Fitting a minibinder to a YdhG-like protein

How does a small, acidic bundle of helices hold on to a surface that mixes aromatic rings, exposed backbone and positive charges? The rings offer greasy surface to cover, but polar groups buried alongside them need new partners to replace the water they lose. That is the problem posed by this site on a YdhG-like domain-containing protein from the Terrabacteria group.

The target sequence: MMAAPASVEEYLVALPERQRVALGMLRKTIKAAAPGVTEAISYGMPAFKLNGRFLVSYAAFRNHCSLFPASEAVREALGEELKPYFTGKGTIRFSADEPLPGALVKRIVQVRIEEIAARSRR

The starting 67-residue minibinder: EEEEEEVLEELEEMEDEAAIDAVVAKYIKKYRKGEFSNVDFKTLKKLFVKEFGDFGEDMLEALLEDQ

Modelled complex:
């Protein structure tokens, strides 16, 4: 068994090319949509945090990629646009050959930022 | 069983994410070896929920499904 990657770059470099390219694009889109975000490996997967709070995470699996989370707020805000990717269990699943559209990723991130902000005021 | 609960309680008091990640990696390795118990699942689920909130169980299940 390989050791857990120490950085997001190590994680991505170890992936098959199509997954590496797809997740690299996803990473870039998230960073652009969330100024001030930090990134690290959390439990073996790339994760972004904003102000110390979990924002989104993503991973490559054998036959697909996933973006987390498909929170209730994300599902309600995106509606029909998210349904092709929603698995029913809080994950957004896509193929490396058919990546999530950048506009969709940006909206997901925006909703998550608002969700985090609302929880912080409590 | 009691050891896993004690370890989880200590980890809940820690702020060192790298140490917690190492513990998680050990449990994932245990899963790959076919040595993963229901108590191990409960422990790992609590760690995922602590890190990822309400989404932690779904994220854990997705990760384990691919092992």
């Amino acid at each position: 068994m390989m050791a857990a990657p120490a950085s997001v770059e190590e994680y991505l470099v170890a992936l098959p090319e199509r997954q590496r390219v797809a997740l690299g694009m996803l990473r870039k889109t998230i960073k652009a949509a969330a100024p001030g975000v930090t990134e690290a490996i959390s439990y073996g997967m790339p994760a972004f945090k904003l102000n110390g709070r979990f924002l989104v995470s993503y991973a490559a699996f054998r036959n697909h990629c996933s973006l987390f989370p498909a929170s209730e707020a994300v599902r309600e805000a995106l509606g029909e646009e998210l349904k092709p990717y929603f698995t029913g269990k809080g994950t957004i699943r896509f193929s490396a050959d058919e990546p999530l559209p950048g506009a969709l990723v940006k909206r997901i991130v925006q909703v998550r930022i608002e969700e985090i902000a609302a929880r912080s005021r409590r | 069983e009691e050891e896993e609960e004690e370890v989880l309680e200590e980890l809940e008091e820690m702020e060192d994410e790298a140490a917690i990640d190492a513990v998680v990696a050990k449990y994932i390795k245990k899963y790959r070896k076919g040595e993963f118990s229901n108590v191990d699942f409960k422990t790992l689920k609590k760690l995922f929920v602590k890190e990822f909130g309400d989404f932690g169980e779904d994220m854990l299940e997705a990760l384990l499904e691919d092992q």

Every structure and verdict here comes from computation, with no affinity measured. Each round makes its mutations on the template, meaning the best design so far.

Round 1 combines R32N, E51Y and F52M, and the predicted result is, in two words, far worse. The variant has no reliable docking position. In the template, the binder's Arg32 makes no steady contact, but the other two positions, in helix 3, are busy. Glu51 hydrogen-bonds to the target's Ser42 and forms a salt bridge with its Lys49, while Phe52 packs against the target's Ser42, Tyr43, Met45 and Phe54. Losing the charge, the ring or both is the likely cause.

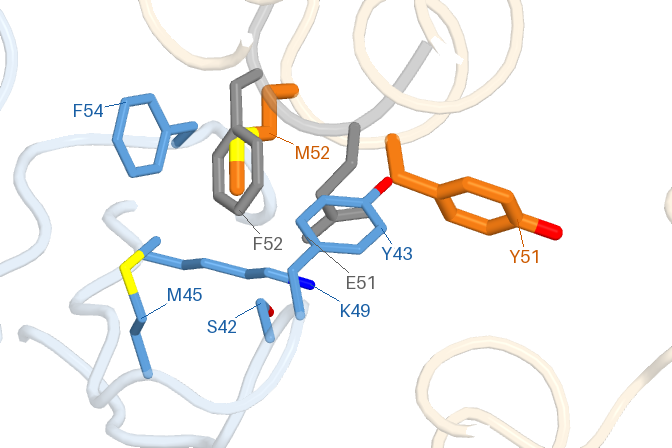
F52M and E51Y beside the target's Ser42, Tyr43, Met45, Lys49 and Phe54, with old side chains in gray, new ones in orange and target residues in blue. The close-ups each come from a single predicted structure, whose polar contacts are dashed; the text goes by what most predictions agree on, which may be fewer bonds.

Round 2 tries A22K, which is predicted to bind much like the template. Neither alanine nor lysine at this helix 2 position keeps in touch with the target, and the template stays.

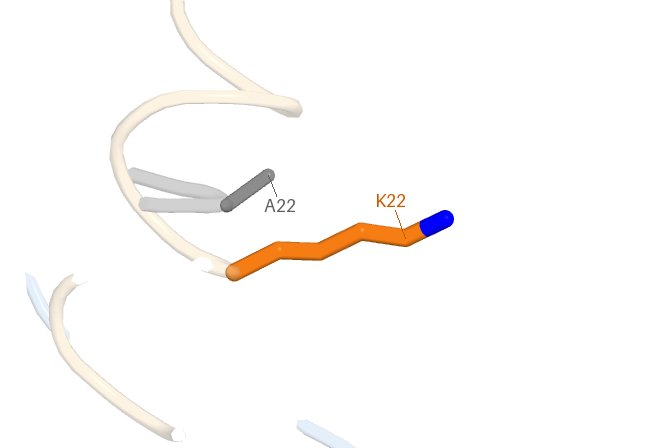
A22K, with no target residue close enough to draw.

Round 3 makes D66N, and modelling suggests that the binder gains affinity. In helix 4, Asp66 packs against the target's Phe61 and Arg62 and hydrogen-bonds to the Arg62 backbone. Asn66 keeps only the Phe61 contact, so the contacts do not explain the gain, though a neutral amide may be easier than a charge to hold against a ring. D66N joins the template.

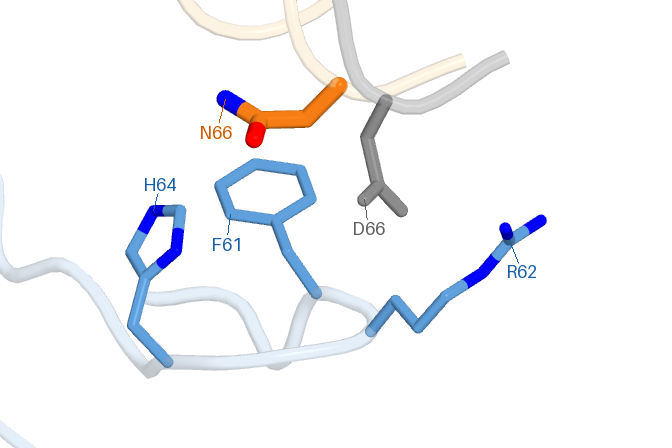
D66N with the target's Phe61, Arg62 and His64.

Round 4 brings D54Y, A62Y and N66Y, a variant expected to bind far less tightly than the template. Its placement on the target becomes uncertain. The binder's loop residue Asp54 gives up a salt bridge to the target's Arg119, while Ala62 and Asn66, which lie against the target's Phe68 and Phe61, become much bulkier. Lost charge pairing and crowding are both plausible culprits.

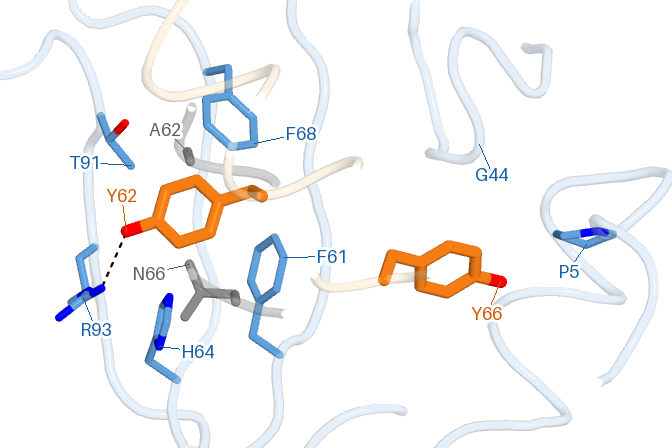
A62Y and N66Y near the target's Phe61, His64, Phe68 and Thr91.

Round 5 pairs F52L with M59L, and the estimated affinity falls far below the template's. No dependable complex emerges. The binder's Phe52 and Met59 both touch the target's Phe54, and Met59 also reaches its Phe68. Leucine is greasy too, so the result suggests that shape matters at one or both positions. The template is unchanged.

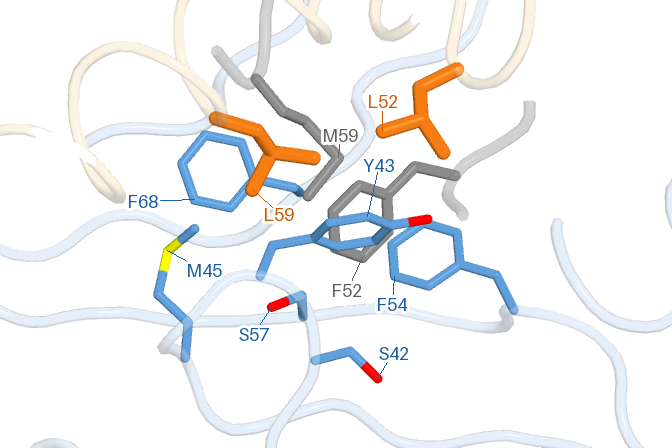
M59L and F52L among the target's Tyr43, Met45, Phe54 and Phe68.

Round 6, F48M with E51I, is a large predicted regression. The model cannot settle on a binding mode. The binder's Phe48 normally rests on the target's Tyr43, and isoleucine at 51 can supply neither the hydrogen bond to the target's Ser42 nor the salt bridge to its Lys49. Either change could be responsible.

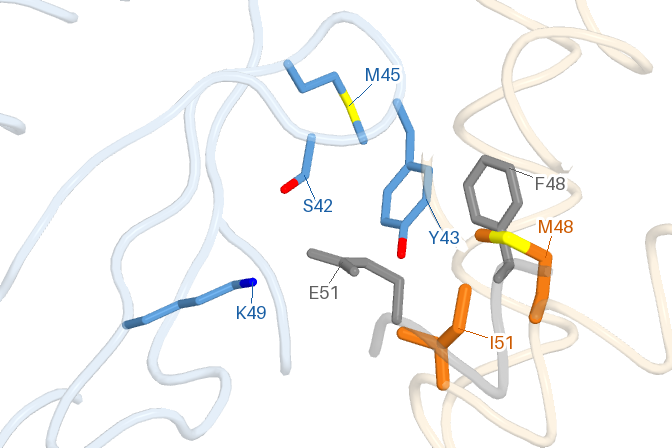
E51I and F48M beside the target's Ser42, Tyr43, Met45 and Lys49.

Round 7 tests F52I and D58E, and the forecast is much worse, again without a trustworthy pose. The binder's Asp58 lies against the target's Lys89, and glutamate preserves its charge. Suspicion therefore falls on trading the flat Phe52 ring for a branched side chain, although this pair cannot prove it.

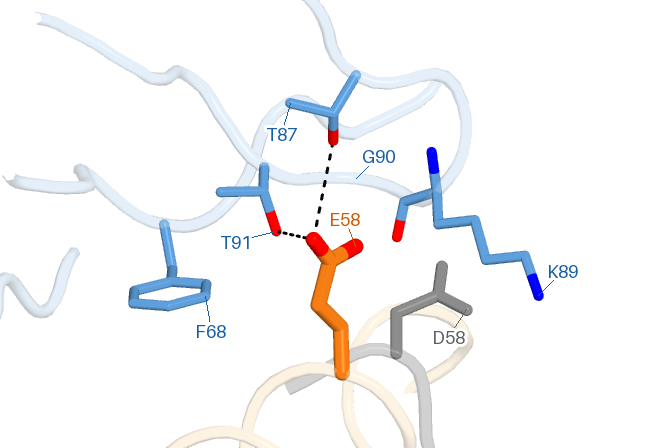
D58E near the target's Phe68, Lys89, Gly90 and Thr91.

Round 8 makes D21N, and predicted binding is about as tight as the template's. In helix 2, Asp21 packs on the target's Tyr43 and hydrogen-bonds to its backbone. Asparagine, which can donate as well as accept, keeps that bond and adds one to the target's Ile41 backbone, but loses the packing. The trade may simply break even, and it is not kept.

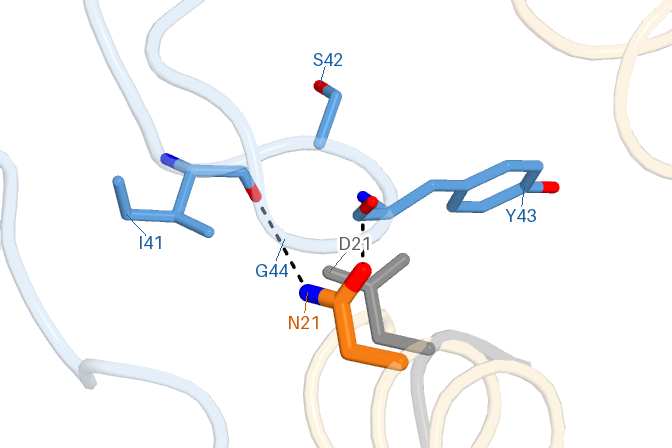
D21N alongside the target's Ile41, Ser42, Tyr43 and Gly44.

Round 9 tries M14I, and modelling suggests that the binder retains its affinity. This loop position makes no lasting contact in either form, so the template keeps methionine.

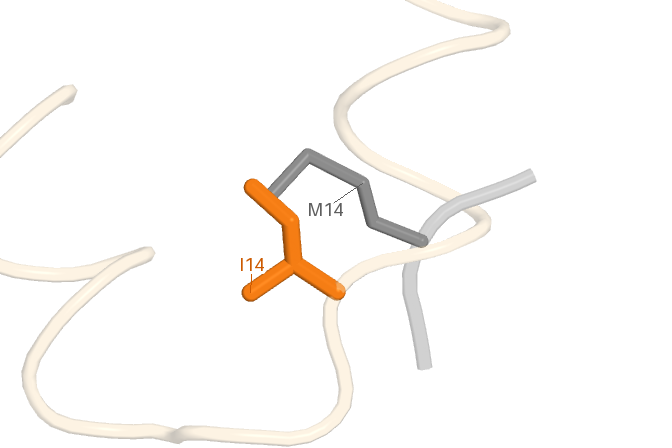
M14I, with no target residue within drawing range.

Round 10 combines A62T and L63V, a variant predicted to bind more tightly than the template. The binder's Ala62 touches only the target's Phe68, whereas Thr62 touches Phe61 as well. Next door, Leu63 rests on the target's Phe61, while Val63 meets its Met45 instead. These compact, branched side chains may seat helix 4 more snugly. Both are carried forward, with the credit shared.

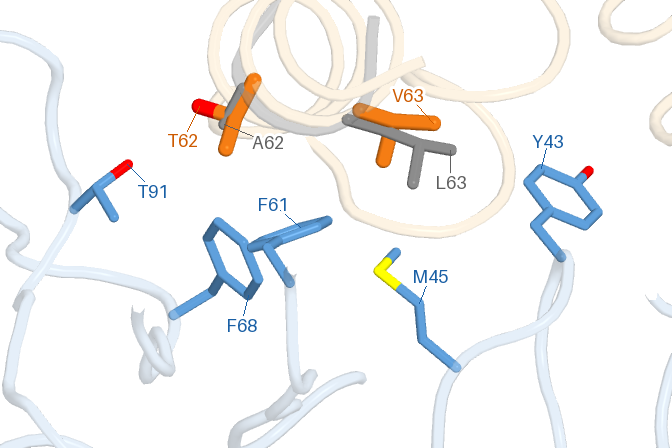
A62T and L63V among the target's Met45, Phe61, Phe68 and Thr91.

Round 11 makes F52L, F55D and M59I, and the estimated affinity is far lower than the template's. The variant finds no convincing fit. All three binder positions normally pack on the target's Phe54, and Phe55 also covers its Pro69, Ser71 and Arg112. Aspartate could in principle pair with that arginine, but it probably cannot make up for such a reshaped hydrophobic cluster.

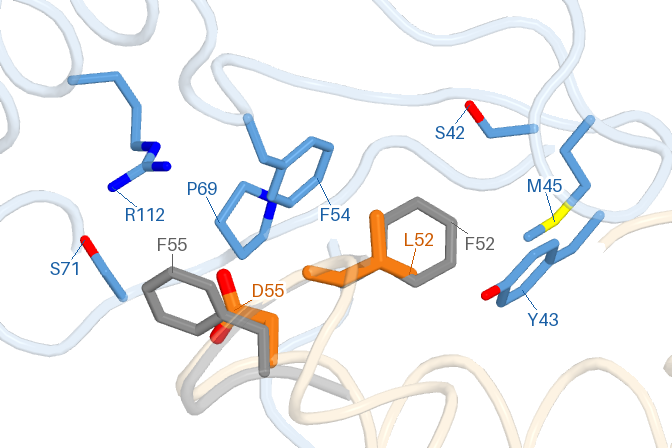
F55D and F52L, laid onto the earlier design's pose, with the target's Tyr43, Phe54, Pro69, Ser71 and Arg112.

Round 12, E65W, is a predicted step back. The binder's Glu65 forms a salt bridge with the target's Lys89, while tryptophan finds no steady partner. The binder's Asn66 picks up a contact with the target's His64, apparently too little to compensate. As a lone mutation, this makes a good case for keeping the acid.

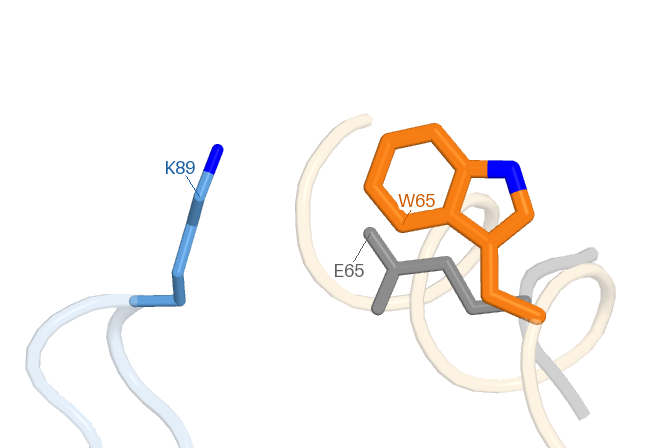
E65W and the target's Lys89.

Round 13 pairs D21V with N66W, and the prediction, in short, is far worse. How the variant would dock is unclear. Valine's side chain cannot make the hydrogen bond from the binder's Asp21 to the target's Tyr43 backbone, and tryptophan may be too large beside the target's Phe61. The two effects cannot be separated, and neither mutation is kept.

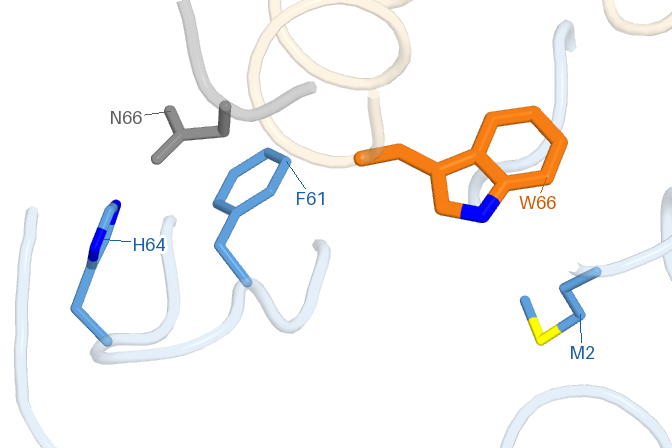
N66W, laid onto the earlier design's pose, with the target's Met2, Phe61 and His64.

Round 14 brings D21N, K46R and T62A, which together are expected to bind just about as the template does. The binder's Asn21 again bonds to the target's backbone at Ile41 and Tyr43, and position 46 touches nothing steadily before or after. Ala62 keeps the target's Phe68 but lets go of Phe61. Either threonine is dispensable or another change offsets its loss, and the template stands.

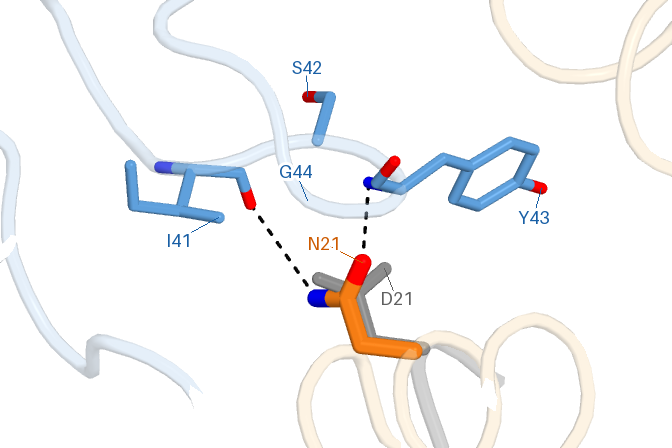
D21N next to the target's Ile41, Ser42, Tyr43 and Gly44.

Round 15 tries E61K, and modelling suggests that affinity holds steady. The binder's Glu61 only grazes the target's Lys89, and lysine makes no regular contact. Unlike Glu65, this acid seems too loosely engaged to matter. The mutation is left out.

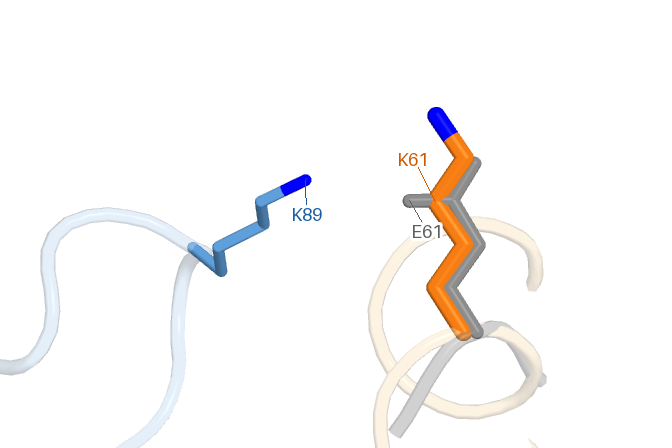
E61K and the target's Lys89.

Round 16 combines E17Q, D21N and I28Y, giving a variant predicted to bind more tightly than the template. The binder's Glu17 brushes the target's Lys49, while Gln17 lightly touches its Ile41, Ser42 and Tyr43. Asn21 bonds to the Ile41 and Tyr43 backbone and packs on Ile41. Where the binder's Ile28 has no steady contact, Tyr28 both packs on the target's Tyr43 and hydrogen-bonds to its backbone. Since D21N alone was neutral, the new tyrosine is an appealing explanation, but nothing isolates it. All three enter the template.

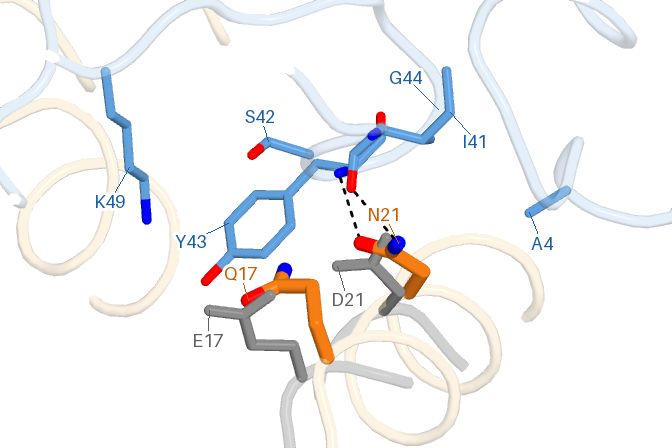
D21N and E17Q near the target's Ile41, Ser42, Tyr43 and Lys49.

Round 17 makes E6A and D58G, and the estimated affinity is close to the template's. Position 6, in helix 1, has no steady contact either way. Glycine at 58 loses most of the contact with the target's Lys89, but the binder's Glu61 now packs there, perhaps filling in. Neither mutation is adopted.

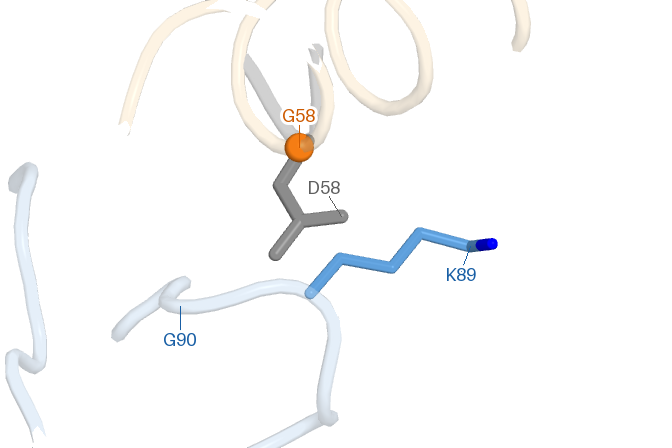
D58G beside the target's Lys89 and Gly90.

Round 18, V39S with E61K, brings no predicted change. Neither binder position holds a steady contact in the template or the variant, which fits the earlier tolerance of lysine at 61. The template stays.

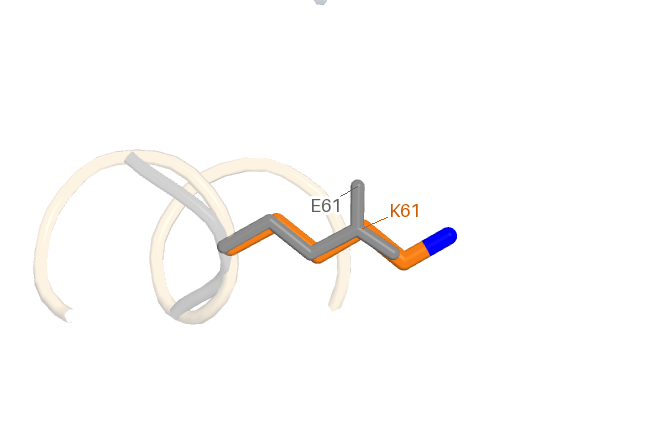
E61K, with no target residue near enough to show.

The best design overall is the one from round 16, carrying E17Q, D21N, I28Y, A62T, L63V and D66N. It is predicted to bind far better than the starting design, with a confidently modelled interface.

Its sequence: EEEEEEVLEELEEMEDQAAINAVVAKYYKKYRKGEFSNVDFKTLKKLFVKEFGDFGEDMLETVLENQ

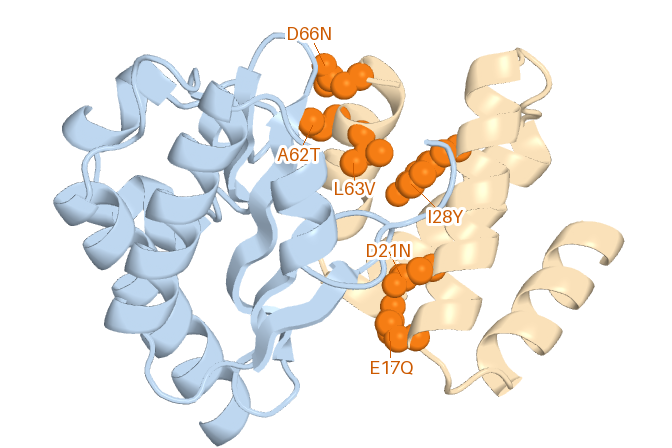
The whole final complex, with the target in pale blue, the binder in pale orange and side chains that differ from the start as orange spheres.

The predictions favor a binder that surrounds the target's Tyr43 and covers its Phe54. The binder's Ile20, Val24, Tyr28, Leu47, Phe48 and Phe52 pack around the tyrosine, while Asn21 and Tyr28 hydrogen-bond to the target's backbone there. Phe52, Phe55 and Met59 cover the target's Phe54, and the evidence points to keeping their rings and flexible methionine. Every variant lacking Phe52 fares far worse, though each carries other mutations too.

Along the target's Met45, Phe61 and Phe68, the models prefer modest side chains: threonine or alanine at binder position 62, valine at 63 and neutral asparagine at 66. They also favor acids at 51, 54 and 65, facing the target's Lys49, Arg119 and Lys89, with the cleanest evidence for Glu65. The changes to avoid are swapping those acids for hydrophobic residues, stripping rings from the central cluster, removing the polar group at 21 and putting large aromatics at 62 or 66. Binder positions 6, 14, 22, 39, 46 and 61 appear tolerant, but the mutations tried there offer no predicted gain.